# Reading a nanobody interface, one substitution at a time

A lone cysteine sits among the helices and loops that form our site on an antibiotic biosynthesis monooxygenase from Variovorax. The binder is a nanobody, numbered sequentially along its chain. Every structure and binding verdict here comes from computation rather than experiment.

Target: MIAVLGHIEVDPRAAERLRQLGMVLECATRAEPGCRHYAIGFDAQVAGRAWLSELWDDDGALQAHFETPHMKEFRACLAALPGLAVDATRYRVEAGEVLVRRGHRT

Starting nanobody: EVQLVESGGGLVQPGGSLRLSCTASGMIDDGSAMGWYRQAPGNQRELAATIASDGTTIYADSVKGRFTISRDKNTVYLQMNSLKPEDTAVYYCHLRVVGLFWPLYDYWGQGTQVTVSS

Folding the sequences together gives this model.
Amino acid sequence: MIAVLGHIEVDPRAAERLRQLGMVLECATRAEPGCRHYAIGFDAQVAGRAWLSELWDDDGALQAHFETPHMKEFRACLAALPGLAVDATRYRVEAGEVLVRRGHRT
Amino acid sequence: EVQLVESGGGLVQPGGSLRLSCTASGMIDDGSAMGWYRQAPGNQRELAATIASDGTTIYADSVKGRFTISRDKNTVYLQMNSLKPEDTAVYYCHLRVVGLFWPLYDYWGQGTQVTVSS
Repeated sequence: MIAVLGHIEVDPRAAERLRQLGMVLECATRAEPGCRHYAIGFDAQVAGRAWLSELWDDDGALQAHFETPHMKEFRACLAALPGLAVDATRYRVEAGEVLVRRGHRT
Repeated sequence: EVQLVESGGGLVQPGGSLRLSCTASGMIDDGSAMGWYRQAPGNQRELAATIASDGTTIYADSVKGRFTISRDKNTVYLQMNSLKPEDTAVYYCHLRVVGLFWPLYDYWGQGTQVTVSS
């Protein structure tokens, strides 16, 4: 499995645009073959900081993700955002264990 | 190599208009954004306007309603109306590409002076 953790930063005036782009990207990405988890969360304290949380079956799935039309469009729209910075790291993981689970999900 | 060539700067009176243009030469990705940043003496370079490849525009609050950005392929234009002395700055053309694996490529023009003075 491949985990990706990171963040996208934009100037605070672009934070709402980043949120809108992120919502579109999440929806499309969650439908991709080999996507186990994909979420763009927003920092509670820092306007314009979005956190990336991703889990993929393998490198092939992650590679295919980068080449999708929705990722191409997302990158093209990001290119216009002031203060843009991206920092993400890929982790190769063999397995995950449940550490905690919600108590009232039924 | 990407090169950016600006033109259209100059001296105008308050309330006047100028149109900046910038043409990118070289190999340009379809997913590029183009725009204008400005720098007044003693200040940091700041966004004036930018346009994404899908036509979406972002303006600094200080120029909304007065400036209009547009793009035709590799050429970006900034129509500056109702100019104020506060708009006096060097205006830099900017091109950005976010690469396939997330590298950021930034390209800057040499700058064109805009002076708004009576």

Each variant is built from and compared with the working design, the best so far. Substitutions are always in the nanobody.

## Gly99Asn

Problem: Gly99, in the CDR3 loop, grazes the target's Arg75. True or false: Gly99Asn is predicted to weaken binding.

Solution: True, and greatly. No reliable bound arrangement emerges. The loop may need glycine's small size or backbone freedom.

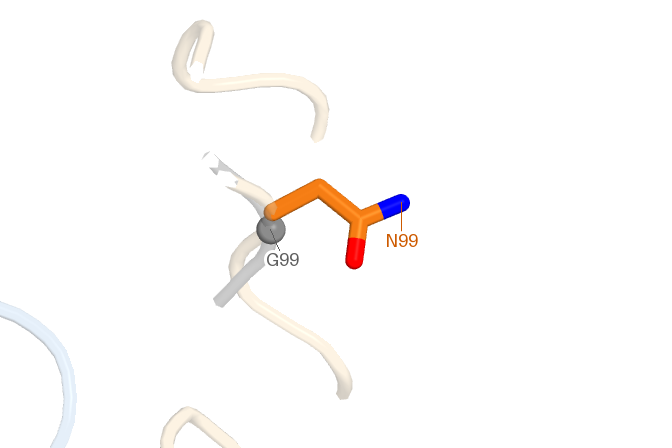
Gly99Asn, with no target residue close enough to draw; close-ups show old side chains in gray, new ones in orange and target residues in blue. Throughout, dashed lines are the polar contacts of just the one model drawn; the text follows the consensus of the predictions, so the two can differ.

## Arg96Phe

Problem: Arg96, in CDR3, rests against the target's Ala79. Is predicted binding with Arg96Phe stronger or weaker?

Solution: Weaker. The ring touches target Ala79 and Leu84, but the salt bridge from binder Asp54 to target Arg17 disappears. The added hydrophobic contact apparently cannot make up for what is lost.

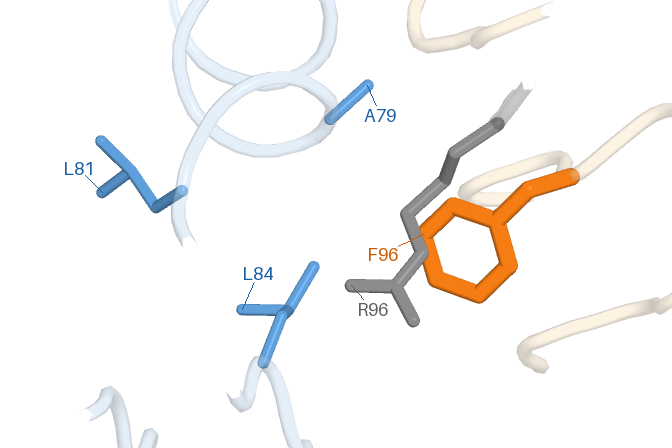
Arg96Phe with target Ala79, Leu81 and Leu84.

## Arg96Ile

Problem: Arg96Ile puts a shorter, branched side chain in place of the arginine touching target Ala79. Is this variant predicted to bind worse?

Solution: Yes, far worse. The nanobody finds no convincing placement. Arginine's reach or charge may matter more than hydrophobicity.

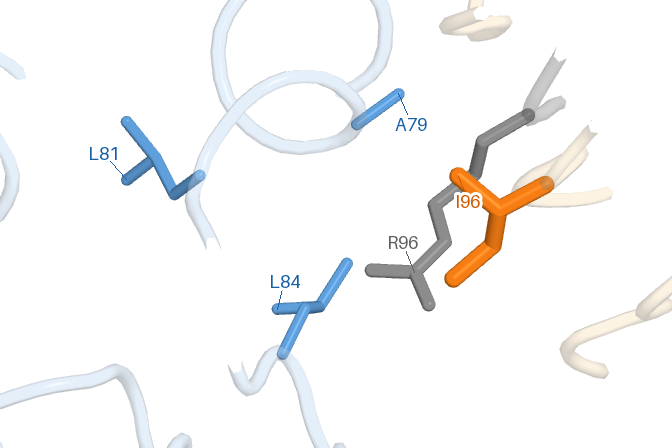
Arg96Ile with target Ala79, Leu81 and Leu84.

## Leu104Thr

Problem: Leu104, in CDR3, lies against the target's Leu84. True or false: Leu104Thr lowers predicted binding.

Solution: True, by a wide margin. The modelled complex becomes uncertain. Threonine is shorter and more polar, and probably a poor partner for a leucine.

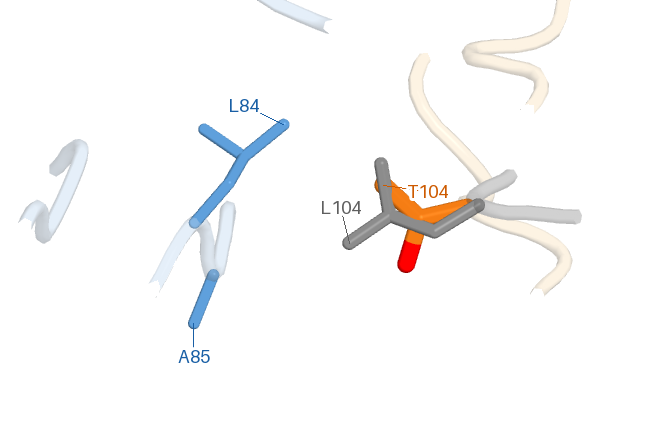
Leu104Thr with target Leu84 and Ala85.

## Thr56Gly

Problem: Thr56, in CDR2, touches and hydrogen-bonds to the target's Arg17. Does Thr56Gly make predicted binding stronger or weaker?

Solution: Stronger, and Gly56 joins the working design. Glycine has no lasting target contact, but binder Asp30 gains a salt bridge to target Lys72, binder Thr50 hydrogen-bonds to the backbone of target Ala80, and binder Ile58 meets target Arg13. Removing the side chain may let the nanobody settle more comfortably.

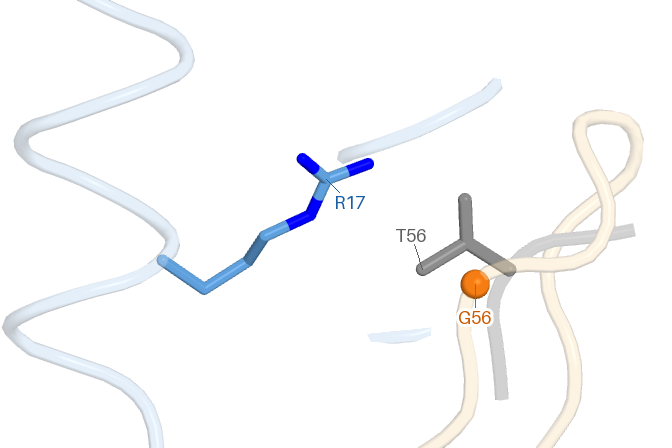
Thr56Gly with target Arg17.

## Leu104Val

Problem: Leu104 now only brushes target Leu84. Is the Leu104Val variant predicted to bind worse?

Solution: Yes, much worse. Valine does contact target Leu84, and binder Arg96 gains a hydrogen bond to the backbone of target Leu81, but binder Ile58 leaves target Pro82. Since hydrophobic valine suffers as threonine does, leucine's shape probably matters.

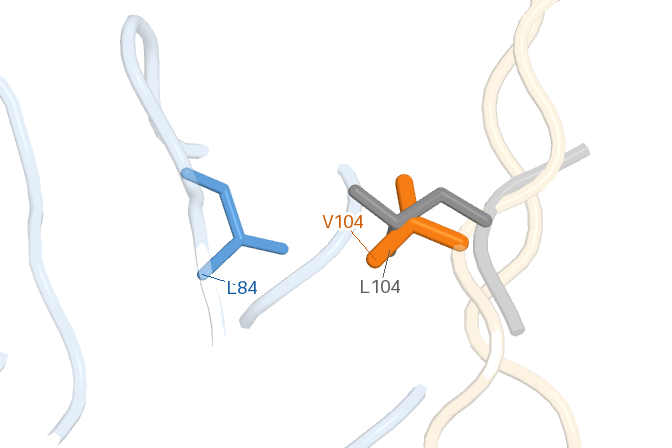
Leu104Val with target Leu84.

## Trp102Leu

Problem: Trp102, in CDR3, nestles among the target's Met71, Phe74, Arg75, Leu78 and Val86. True or false: Trp102Leu is predicted to weaken binding.

Solution: True. Leucine keeps Arg75 and Val86 but loses Met71, Phe74 and Leu78, and the recent gains at binder Thr50 and Ile58 vanish. This largely hydrophobic patch seems to favor a broad aromatic ring.

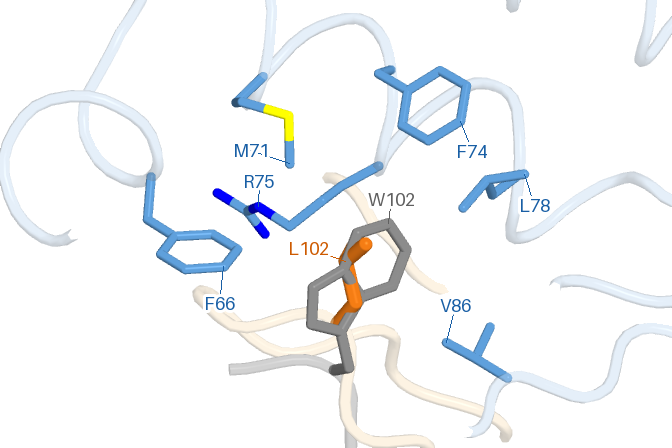
Trp102Leu with target Phe66, Met71, Phe74, Arg75, Leu78 and Val86.

## Arg96Gln

Problem: Arg96Gln swaps the arginine beside target Ala79 for a neutral, polar residue. Is predicted binding stronger or weaker?

Solution: Far weaker, with no dependable binding geometry. Polarity alone does not appear to replace a long, positively charged side chain.

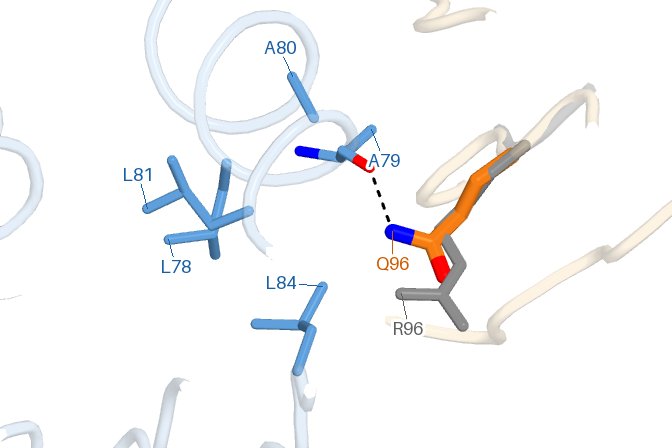
Arg96Gln with target Leu78, Ala79, Ala80, Leu81 and Leu84.

## Asp30Leu

Problem: Asp30, in CDR1, forms a salt bridge with the target's Lys72. Is the Asp30Leu variant predicted to bind worse?

Solution: Yes, dramatically. Leucine makes no persistent contact with the target. Losing the charge pair is the likely cost.

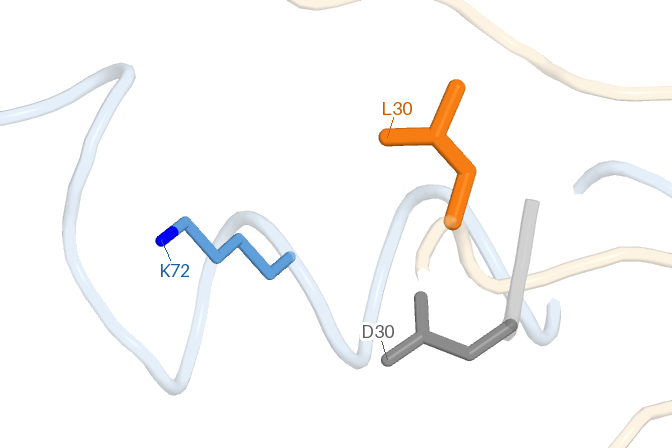
Asp30Leu with target Lys72.

## Asp54Lys

Problem: Asp54, in CDR2, pairs with target Arg17 and touches Cys77, but also sits near the like-charged Glu73. True or false: Asp54Lys reduces predicted binding.

Solution: True, sharply. Lysine touches target Glu73 and Ala76 without forming a salt bridge, and binder Ile58 loses target Arg13 and Pro82. Pairing with Arg17 seems worth more than relieving repulsion from Glu73.

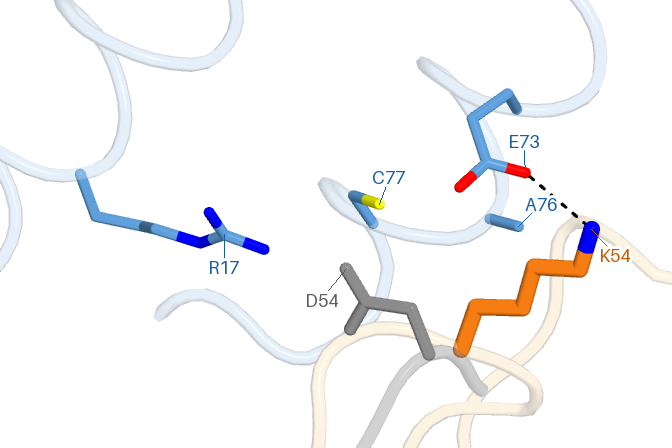
Asp54Lys with target Arg17, Glu73, Ala76 and Cys77.

## Gly99Thr

Problem: Gly99Thr adds a branched side chain where glycine skims target Arg75. Is predicted binding stronger or weaker?

Solution: Much weaker. As with asparagine, the complex cannot be modelled with confidence, which again suggests that the loop's shape depends on glycine.

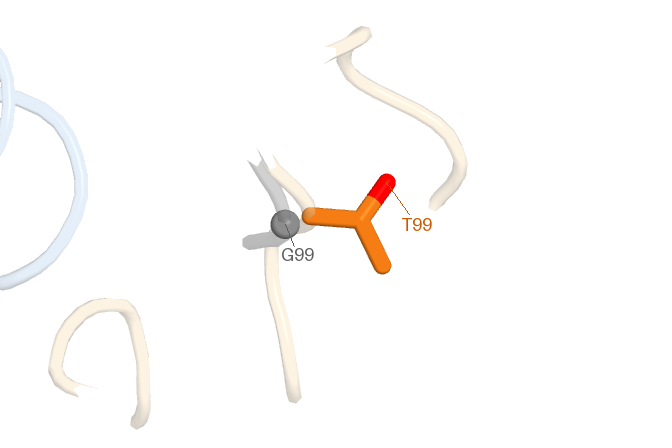
Gly99Thr, with no target residue close enough to draw.

## Leu104Tyr

Problem: Leu104Tyr brings a large ring to the position lightly touching target Leu84. Is this variant predicted to bind worse?

Solution: Yes, far worse. Tyrosine contacts Leu84, but binder Asp30, Leu100 and Phe101 lose target Lys72, Glu67 and Gln63, respectively. With smaller and larger replacements both faring badly, leucine may be what positions CDR3.

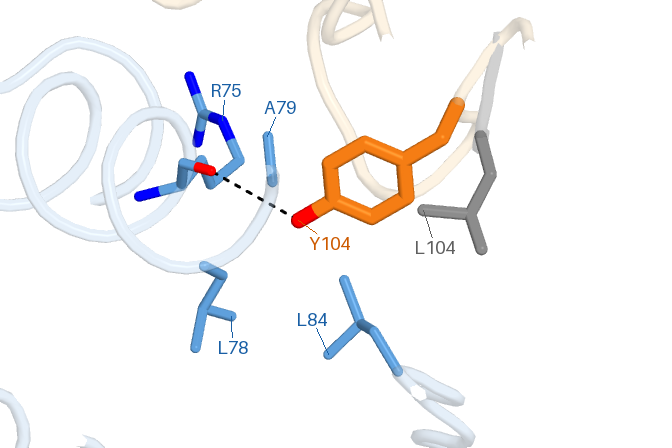
Leu104Tyr with target Arg75, Leu78, Ala79 and Leu84.

## Trp102Tyr

Problem: Trp102Tyr changes the residue lying against target Met71, Phe74, Arg75, Leu78 and Val86. True or false: predicted binding falls.

Solution: False; it improves, and Tyr102 enters the working design. Tyrosine keeps Met71, Phe74, Leu78 and Val86 and trades Arg75 for Phe66, while binder Phe101 loses target Gln63. Its flat ring may cover the patch better than leucine and fit more easily than tryptophan.

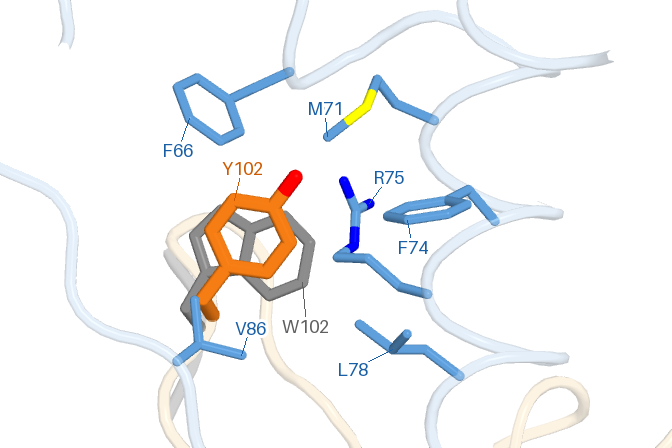
Trp102Tyr with target Phe66, Met71, Phe74, Arg75, Leu78 and Val86.

## Thr57Pro

Problem: Thr57, in CDR2, has no regular contact with the target. Does Thr57Pro make predicted binding stronger or weaker?

Solution: Far weaker. Proline also stays clear of the target. Despite gains elsewhere, binder Asp54 loses its salt bridge to target Arg17, and binder Leu47 and Ile58 lose target Pro82 and Leu81, respectively. Proline's rigid backbone may distort CDR2.

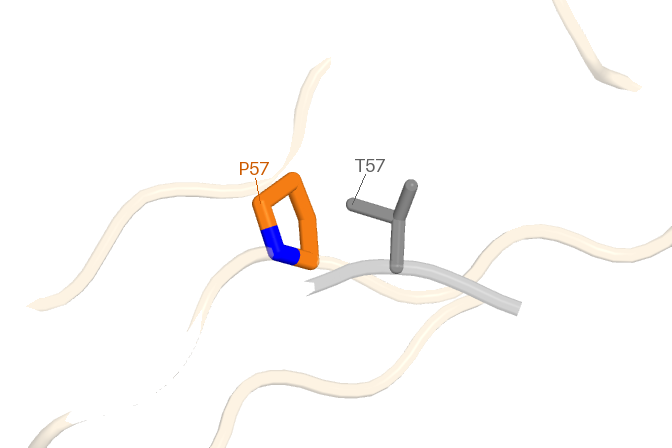
Thr57Pro, with no target residue close enough to draw.

## Pro103Glu

Problem: Pro103, in CDR3, has no regular contact with the target. Is the Pro103Glu variant predicted to bind worse?

Solution: No, it is better, and Glu103 joins the working design. Glutamate makes no lasting target contact either, so the contacts leave this gain unexplained.

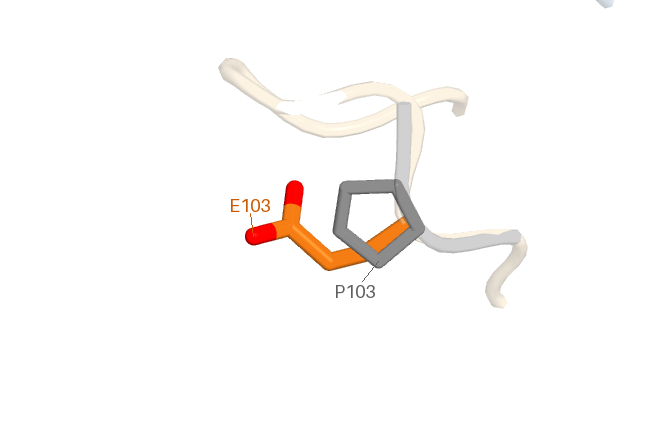
Pro103Glu, with no target residue close enough to draw.

## Arg96Tyr

Problem: Arg96 still rests against target Ala79. True or false: Arg96Tyr is predicted to weaken binding.

Solution: True, severely. No trustworthy bound model emerges. Every replacement tried here removes the positive charge, which may matter, although arginine shows no salt bridge to the target.

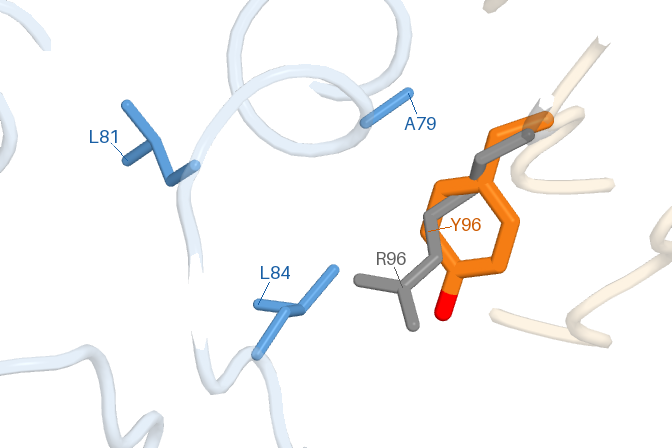
Arg96Tyr with target Ala79, Leu81 and Leu84.

## What this target wants

The best design carries Thr56Gly, Trp102Tyr and Pro103Glu. It is predicted to bind far better than the starting nanobody, with a confidently modelled interface.

Final nanobody: EVQLVESGGGLVQPGGSLRLSCTASGMIDDGSAMGWYRQAPGNQRELAATIASDGGTIYADSVKGRFTISRDKNTVYLQMNSLKPEDTAVYYCHLRVVGLFYELYDYWGQGTQVTVSS

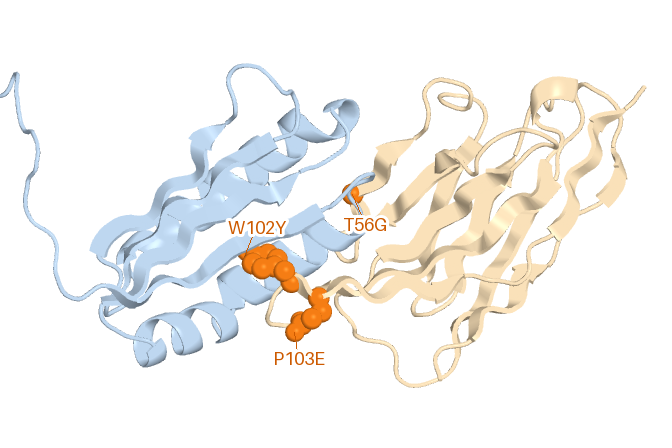
The final complex, with the target in pale blue, the binder in pale orange and side chains that differ from the start as orange spheres.

The predictions favor an aromatic residue at binder position 102, with tyrosine the best tried, against target Phe66, Met71, Phe74, Arg75, Leu78 and Val86. Binder Leu100 and Phe101 also cover Phe66, while Ala33, Leu47, Thr50, Ile58 and Val98 spread small or hydrophobic side chains along the target's Ala79 to Pro82 stretch.

They also favor keeping binder Arg96 beside target Ala79, Leu104 beside target Leu84, and Gly99, whose backbone hydrogen-bonds to target Arg75 in the final model. Binder Asp54 supplies the negative charge for target Arg17. Asp30 also looks worth keeping, although its salt bridge to target Lys72 is not among the final contacts.

Away from direct contact, the models prefer glycine at binder position 56 and glutamate at 103. They argue against proline at 57, lysine at 54, leucine at 30 or 102, and every replacement tried at 96, 99 and 104.